Variants of a minibinder against human Gastrokine-3

The target is human Gastrokine-3: MMNIRFNHPLYGSFGTQIIHIGAFQGMVSIRDNNIFSEWDGILDYKNALLVAKVFNKMACVLARMDKAVFPSLDDISKALDKQAFKYYPSTRGLTYTVLPSWVKNLAQYGKPIKNMCRDDPTYFAQQQKEGTALAIDSNSCFEIQLLSFMGLFICGETPGL

The starting binder is: SDDDEGAEPIPLPDSDDFSVIAIVGRRSLSFLAIDKRSGDKVYRRISILNPESIAEALAAFTEALRGSRSYEEAVDALERGAEEFLRKARAQLQ

In silico complex, binder last:
């Protein structure tokens, strides 16, 4: 039997992605139905929060946006327009480390976040500062891809197990 | 390479209230719906394993979208169509 690394699951994202921009609400919601790595996301610009539900980890992660480096709502909206015609410049992937603490009162973050993460534990995550020497096991990272210009890395042990 | 490489936008019906643009990539099919009243947007991207299927998928989505009389109906059409596509695509990978 030939030892072929059969077309490793490196065949990119396969499935569908939907992105909703609620301009007045200041909110972006994402559902990525990649058949190998499903995730949902909420970017809450009014409260500078990001939340990701990672289905195969059965957990949500909540982090604060650093507005100095995180793309603005207008940046996301313009990147959608340019995805149709031209690539918007990447801000490179941001890395967040899952903390050993969890969210006790999810409702304080509003109904969209509460509803997304109702059935799973939600853990805090902290953005890693650029240029910091990181003792992060790269195998502990999950990548979230939003459009072609933003990749987020969520790293750390699987929380809630 | 990127499945979106060579993307070509195709404008669909445009009204005072909303617009839809189809974006045909080499191995992807995307739609951008814009609510002109609120500025809200929905972007739906579909990765296609079989590039020969792009024209068929585009025709199916375009017909549903051209029947839409509002932004909300266009968004619903995109969501339902993508769910069916994903269901079929998962079955083909088994």
């Amino acid at each position: 039997m030939m030892n072929i690394r059969f077309n490793h699951p490196l065949y990119g994202s396969f499935g569908t992605q939907i992105i909703h921009i609620g301009a007045f609400q200041g909110m972006v919601s994402i559902r990525d139905n990649n058949i190998f790595s499903e995730w949902d996301g909420i970017l809450d610009y009014k409260n500078a929060l990001l939340v990701a539900k990672v289905f195969n980890k059965m957990a949500c992660v909540l982090a604060r946006m650093d507005k100095a480096v995180f793309p603005s709502l207008d940046d996301i909206s313009k990147a959608l327009d340019k995805q149709a015609f031209k690539y918007y410049p990447s801000t490179r992937g941001l890395t967040y480390t899952v903390l050993p603490s969890w969210v006790k009162n999810l409702a304080q973050y509003g109904k969209p976040i509460k509803n997304m993460c109702r059935d799973d534990p939600t853990y805090f995550a902290q953005q890693q500062k650029e240029g910091t020497a990181l003792a992060i096991d790269s195998n502990s990272c999950f990548e979230i891809q939003l459009l072609s210009f933003m990749g987020l890395f969520i790293c750390g042990e699987t929380p809630g197990l | 390479s990127d499945d979106d490489e060579g993307a070509e936008p195709i404008p669909l019906p445009d009204s005072d209230d909303f617009s839809v643009i189809a974006i045909v990539g080499r191995r992807s099919l995307s739609f951008l719906a814009i609510d002109k009243r609120s500025g809200d947007k929905v972007y739906r991207r579909i990765s296609i394993l079989n590039p020969e299927s792009i024209a068929e998928a585009l025709a199916a989505f375009t017909e549903a979208l051209r029947g839409s009389r509002s932004y909300e109906e266009a968004v619903d059409a995109l969501e339902r169509g993508a769910e069916e596509f994903l269901r079929k695509a998962r079955a083909q990978l088994q």

All structures and binding outcomes described here come from computation, not from experiment.

In the first trial, Y43F+S53Q+K88V appears beneficial to predicted binding and becomes the baseline. On the binder's fourth strand, F43 keeps the tyrosine's backbone hydrogen bond to target I19 and still rests against target I19 and L80. Losing the hydroxyl may suit that nonpolar patch. Binder positions 53 and 88, on the first and second helices, make no stable contact before or after, but the pose shifts, and no single substitution can take the credit.

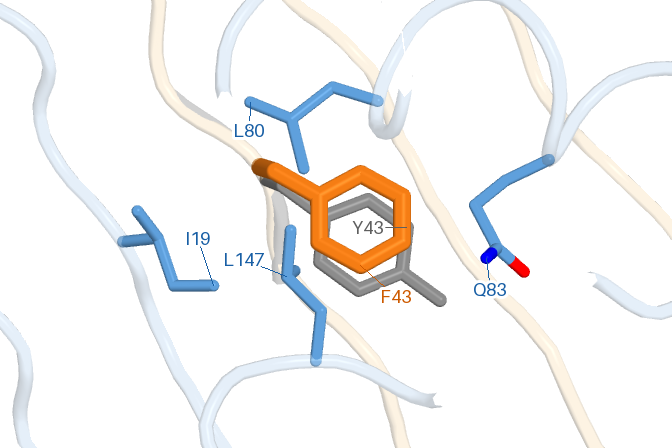
Y43F beside target I19, L80, Q83 and L147, with the old side chain gray, the new one orange and target residues blue. Here and below, any dashes link polar atoms that lie close in one sampled model; some don't hold up in repeat predictions, and the text doesn't count them.

Introducing I21V+A57L into the binder leaves its predicted affinity about the same, so the baseline stands. V21, on the second strand, only grazes target Q83, and position 57 on the first helix has no lasting contact as either alanine or leucine.

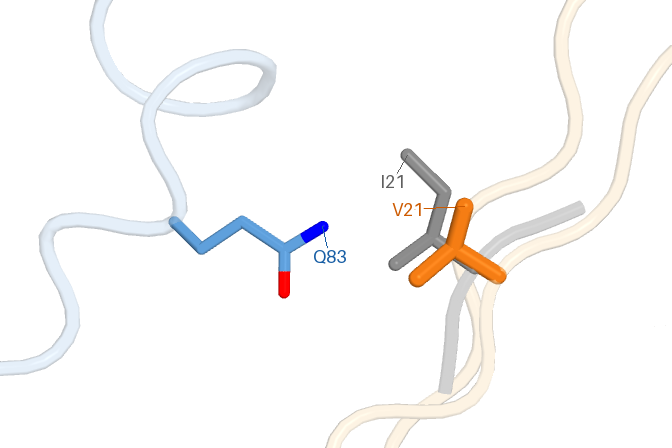
I21V near target Q83.

If we introduce R44W+L86Q, we see slightly tighter predicted binding, and both are carried forward. On the fourth strand, R44 hydrogen bonds to target T16 but sits near the like charge of target R31. Tryptophan gives up that bond and lies against target T16 and I18, plausibly relieving the repulsion. On the second helix, Q86 trades leucine's packing with target F14 and T16 for a hydrogen bond to the backbone of target N33. Either change could supply the small gain.

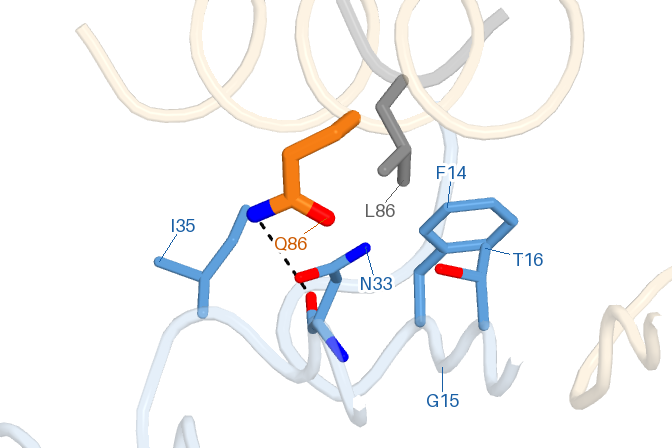
L86Q among target F14, T16, N33 and I35.

Q92Y appears inconsequential for modelled binding and is not kept. Near the end of the second helix, glutamine touches target P9 and L10 and hydrogen bonds to the latter's backbone. Tyrosine touches target H8 and P9 and bonds to the H8 backbone instead, which looks like an even exchange along one loop.

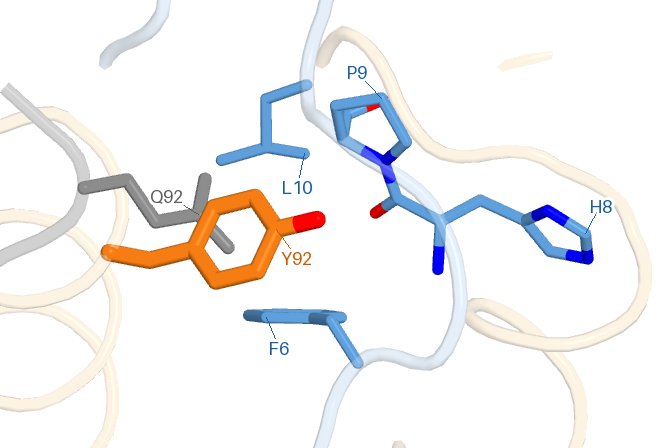
Q92Y with target F6, H8, P9 and L10.

Introducing W44L raises predicted affinity slightly and gives a new baseline. Leucine keeps the contact with target I18 and lets go of target T16. Since this substitution comes alone, we can say that the large ring is dispensable. A compact aliphatic side chain probably fits more easily beside the target's isoleucine.

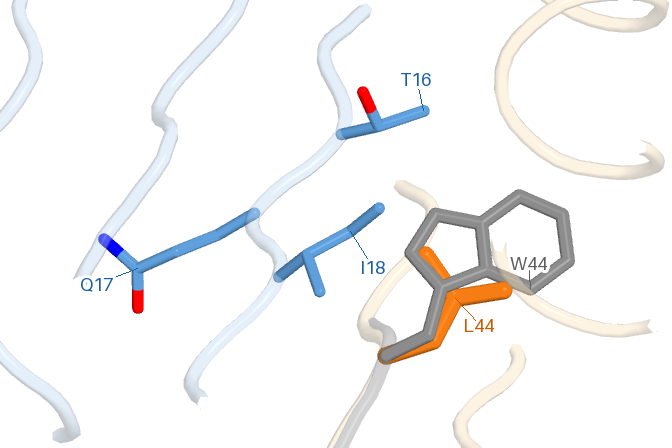
W44L beside target T16, Q17 and I18.

With A57F+A82F, predicted binding holds steady and the baseline stays. Binder position 57 now meets target F6 with either side chain. On the second helix, A82 touches only target I18, whereas phenylalanine also reaches target T16, Q17 and R31. The salt bridge from binder E79 to target R31 disappears, however, which may cancel the extra packing.

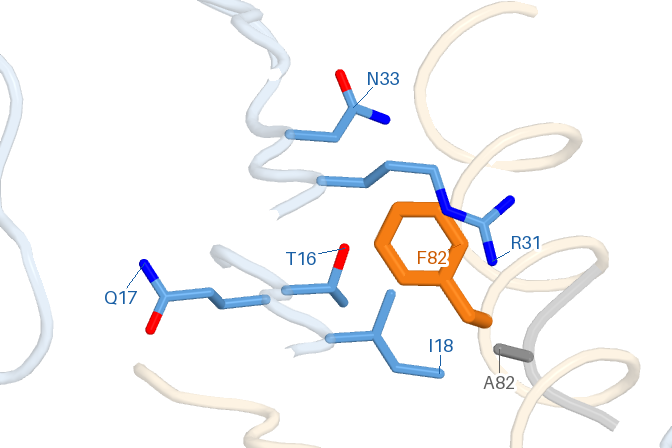
A82F with target T16, Q17, I18 and R31.

K41Y appears detrimental to predicted binding, so the lysine stays. Both residues make the fourth strand's backbone hydrogen bond to target I21, but lysine also hydrogen bonds to target S77, side chain and backbone, and forms a salt bridge with target D81. Tyrosine replaces these with packing against target I21 and L80, and binder E79 again loses its bridge to target R31. The likely lesson is that a ring cannot make up for a positive charge so well matched to its polar surroundings.

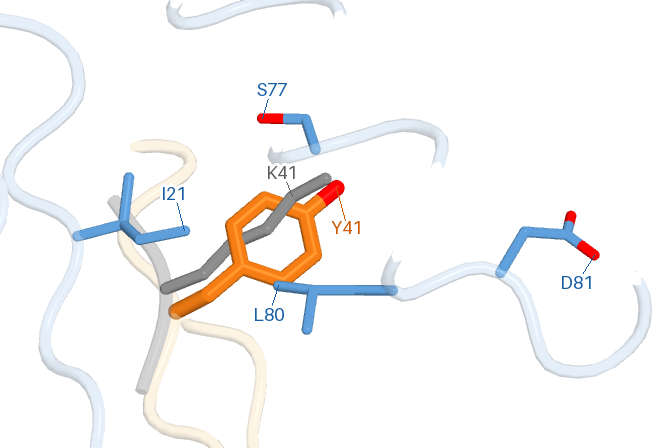
K41Y among target I21, S77, L80 and D81.

Introducing I48G+A82Y keeps computed affinity about where it is, and neither is retained. Binder position 48, in a loop, only brushes target S13 and F14, with or without its side chain. Y82 adds target T16 to alanine's contact with target I18, but once more a ring here brings no evident advantage.

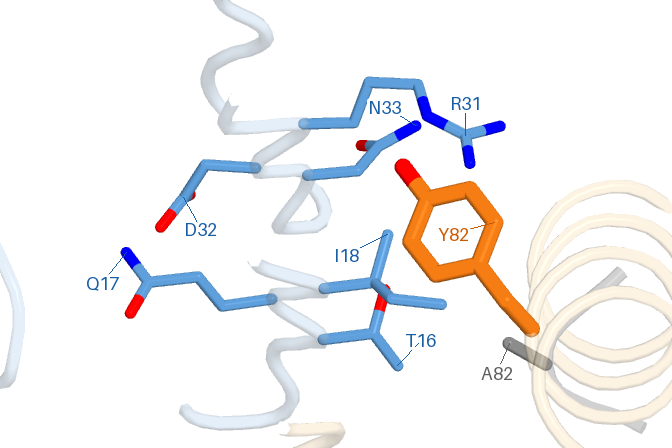
A82Y with target T16, I18, R31 and N33.

If we introduce F43L+E83A+Q86L, predicted binding is far looser, and the set is dropped. In the baseline, F43 sits against target I19, L80 and L147, Q86 hydrogen bonds to target T16 and N33, and E83 on the second helix has no stable target contact. The variant cannot be placed reliably on the target, so its contacts cannot tell us which substitution does the damage.

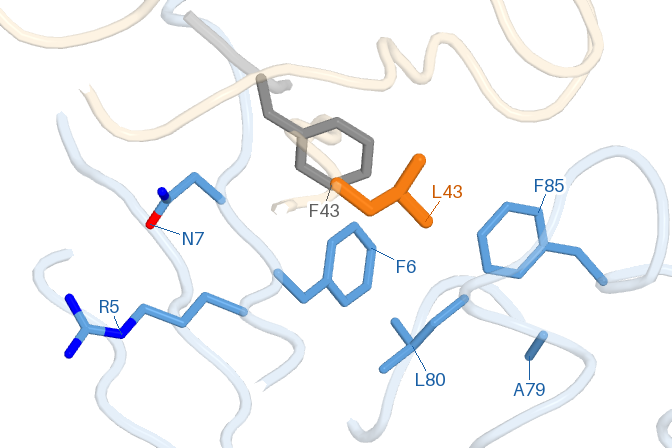
F43L with target R5, F6, L80 and F85, the old binder superposed on the new pose.

L32Y+F43W appears neutral for predicted binding and leaves the baseline in place. On the third strand, Y32 keeps leucine's contact with target L80 and adds a hydrogen bond to target D81. W43 holds phenylalanine's contacts and extends to target F85. The pose shifts and binder K41 loses its bond to the backbone of target S77, so gains and losses may balance.

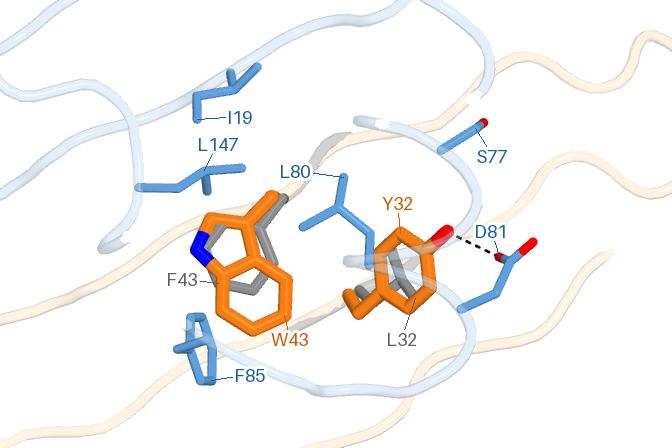
F43W and L32Y among target I19, L80, D81, F85 and L147.

Introducing F85V+Q92F into the second helix roughly preserves expected affinity, and the pair is not adopted. Binder F85 spans target F6, F14 and T16, of which valine reaches only F14. Meanwhile F92 settles against target F6, H8, P9 and L10, which glutamine merely skims in this baseline. Packing gained at one position may repay what is lost at the other.

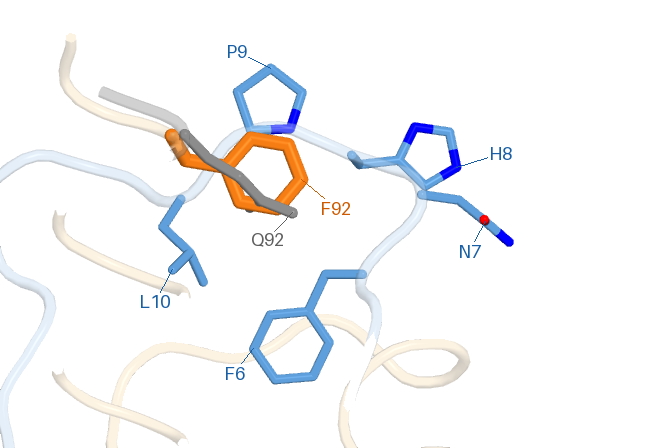
Q92F beside target F6, H8, P9 and L10.

With G39W+A89V+Q92V, we again see steady predicted binding and keep the baseline. Position 39 on the fourth strand hardly reaches target A23, even as tryptophan. On the second helix, A89 nestles against target L10 and F14, but in the shifted pose V89 only grazes target I35, and V92 grazes target M2. The contacts do not explain why this costs so little.

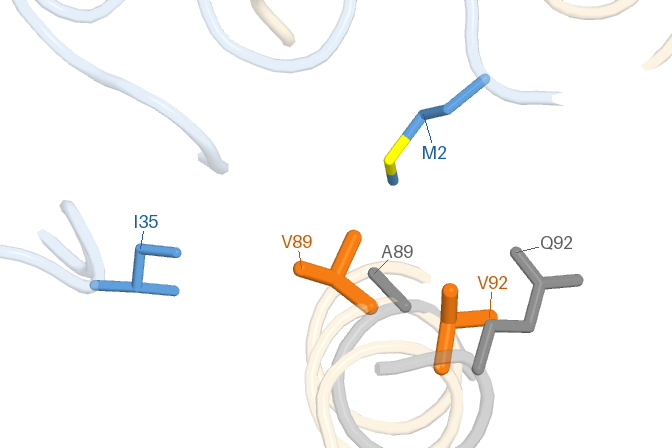
Q92V and A89V near target M2 and I35, the old binder superposed on the new pose.

V42L+L93M appears to make little difference to computed binding and is left behind. On the fourth strand, L42 adds target I18 to valine's contact with target H20. At the end of the second helix, M93 meets target I35 where leucine meets target Y11. Both swaps preserve nonpolar character, which may be why they are tolerated.

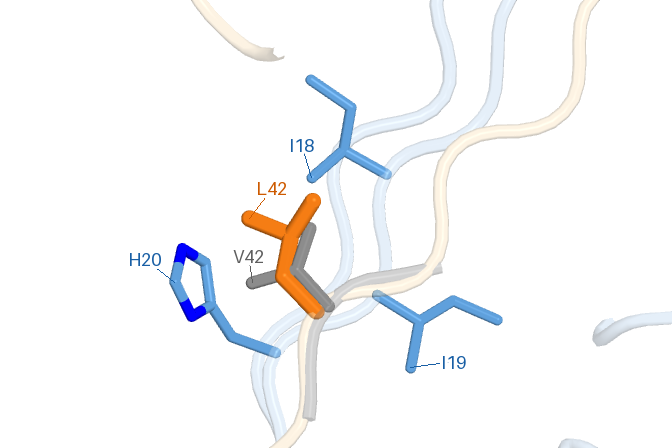
V42L beside target I18, I19 and H20.

Introducing R80L leaves predicted affinity essentially unchanged, so the arginine remains. It has no stable target contact from its place on the second helix, while leucine reaches target M1. A contact at the tip of a chain, often a mobile region, may be worth little.

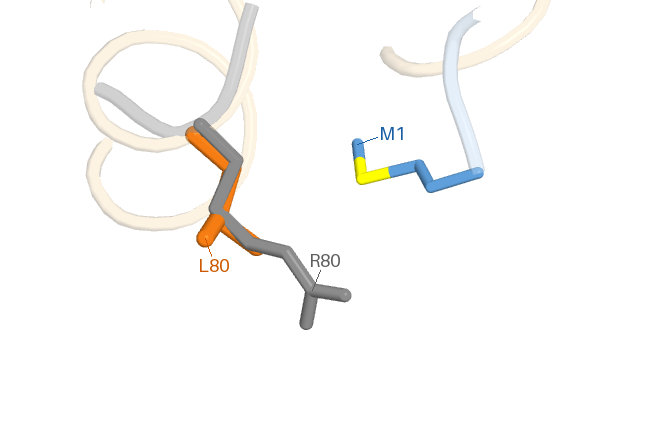
R80L near target M1.

If we introduce S1N+F43L+Q86L, modelled binding is steady and the baseline holds. At the binder's N terminus, N1 loses a faint contact with target S148. L43 keeps the backbone bond and packing of phenylalanine and adds target F85, while L86 lies against target T16 and N33 without glutamine's hydrogen bonds. These same leucines accompany E83A in the earlier large loss, so suspicion falls on E83A, at least in that combination. It is not tested alone, and no target contact explains its importance.

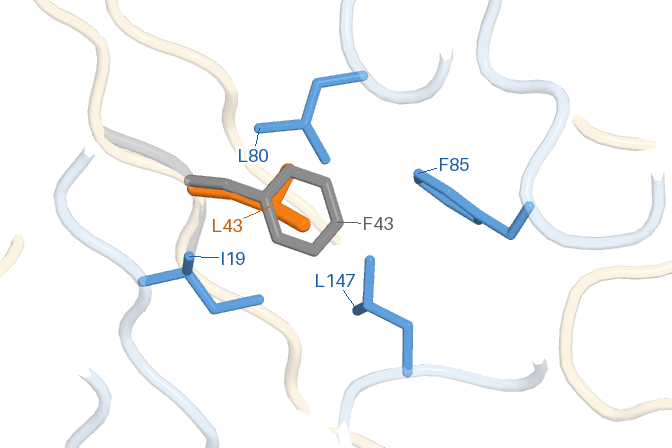
F43L among target I19, L80, F85 and L147.

P9V+Q86L appears inconsequential for predicted binding and is not kept. On the first strand, V9 touches target A84 in a shifted pose, where the baseline's proline has no firm contact. L86 again replaces hydrogen bonds with packing alone at target T16 and N33, suggesting that those bonds are optional.

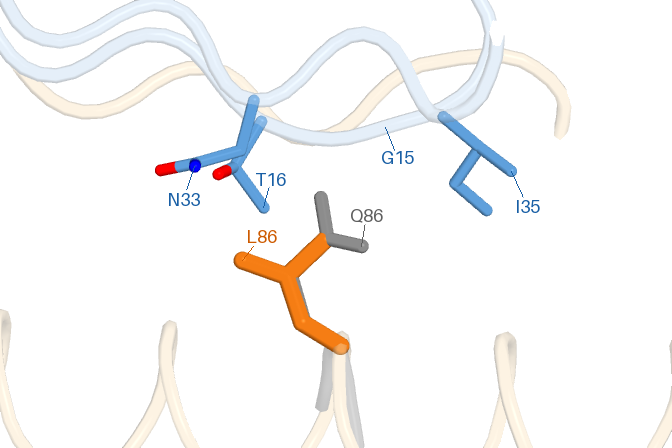
Q86L with target T16, N33 and I35, the old binder superposed on the new pose.

The best design of the series carries Y43F+R44L+S53Q+L86Q+K88V. It has a confidently modelled interface and is predicted to bind far better than the start.

Its sequence is: SDDDEGAEPIPLPDSDDFSVIAIVGRRSLSFLAIDKRSGDKVFLRISILNPEQIAEALAAFTEALRGSRSYEEAVDALERGAEEFQRVARAQLQ

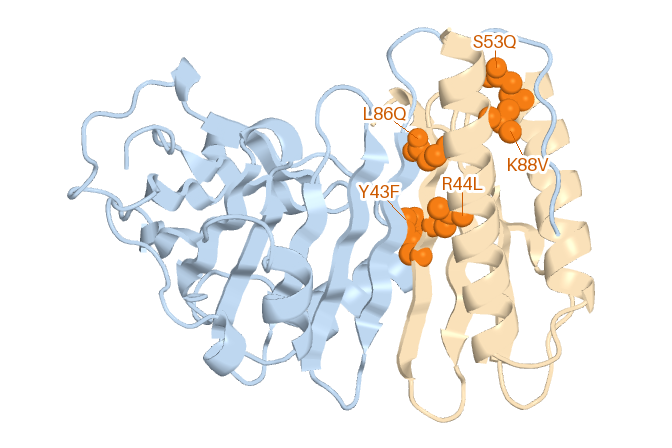
The final complex, with the target pale blue, the binder pale orange and side chains that differ from the start as orange spheres.

The predictions favor a binder whose fourth strand pairs with the target's, through backbone hydrogen bonds from binder positions 41, 43, 45 and 47 to target I21, I19, Q17 and G15. Along that strand they favor lysine at 41, facing target S77 and D81, and a hydrophobic residue at 43 for target I19, L80 and L147. Phenylalanine serves there, and tryptophan or leucine can in some combinations. At 44, beside target I18, leucine is slightly preferred to tryptophan, and arginine is probably best kept away from target R31.

The helices complete the modelled interface. Binder Q53, A57, F85, V88 and A89 together cover target F6, L10 and F14, mostly with nonpolar side chains, binder E79 pairs its charge with target R31, and position 86 can meet target T16 and N33 as glutamine or leucine. Extra bulk at binder positions 39, 82 or 92 brings no clear predicted gain in the variants tried. The predictions argue against trading the charge of binder K41 for an aromatic ring and, more tentatively, against removing binder E83.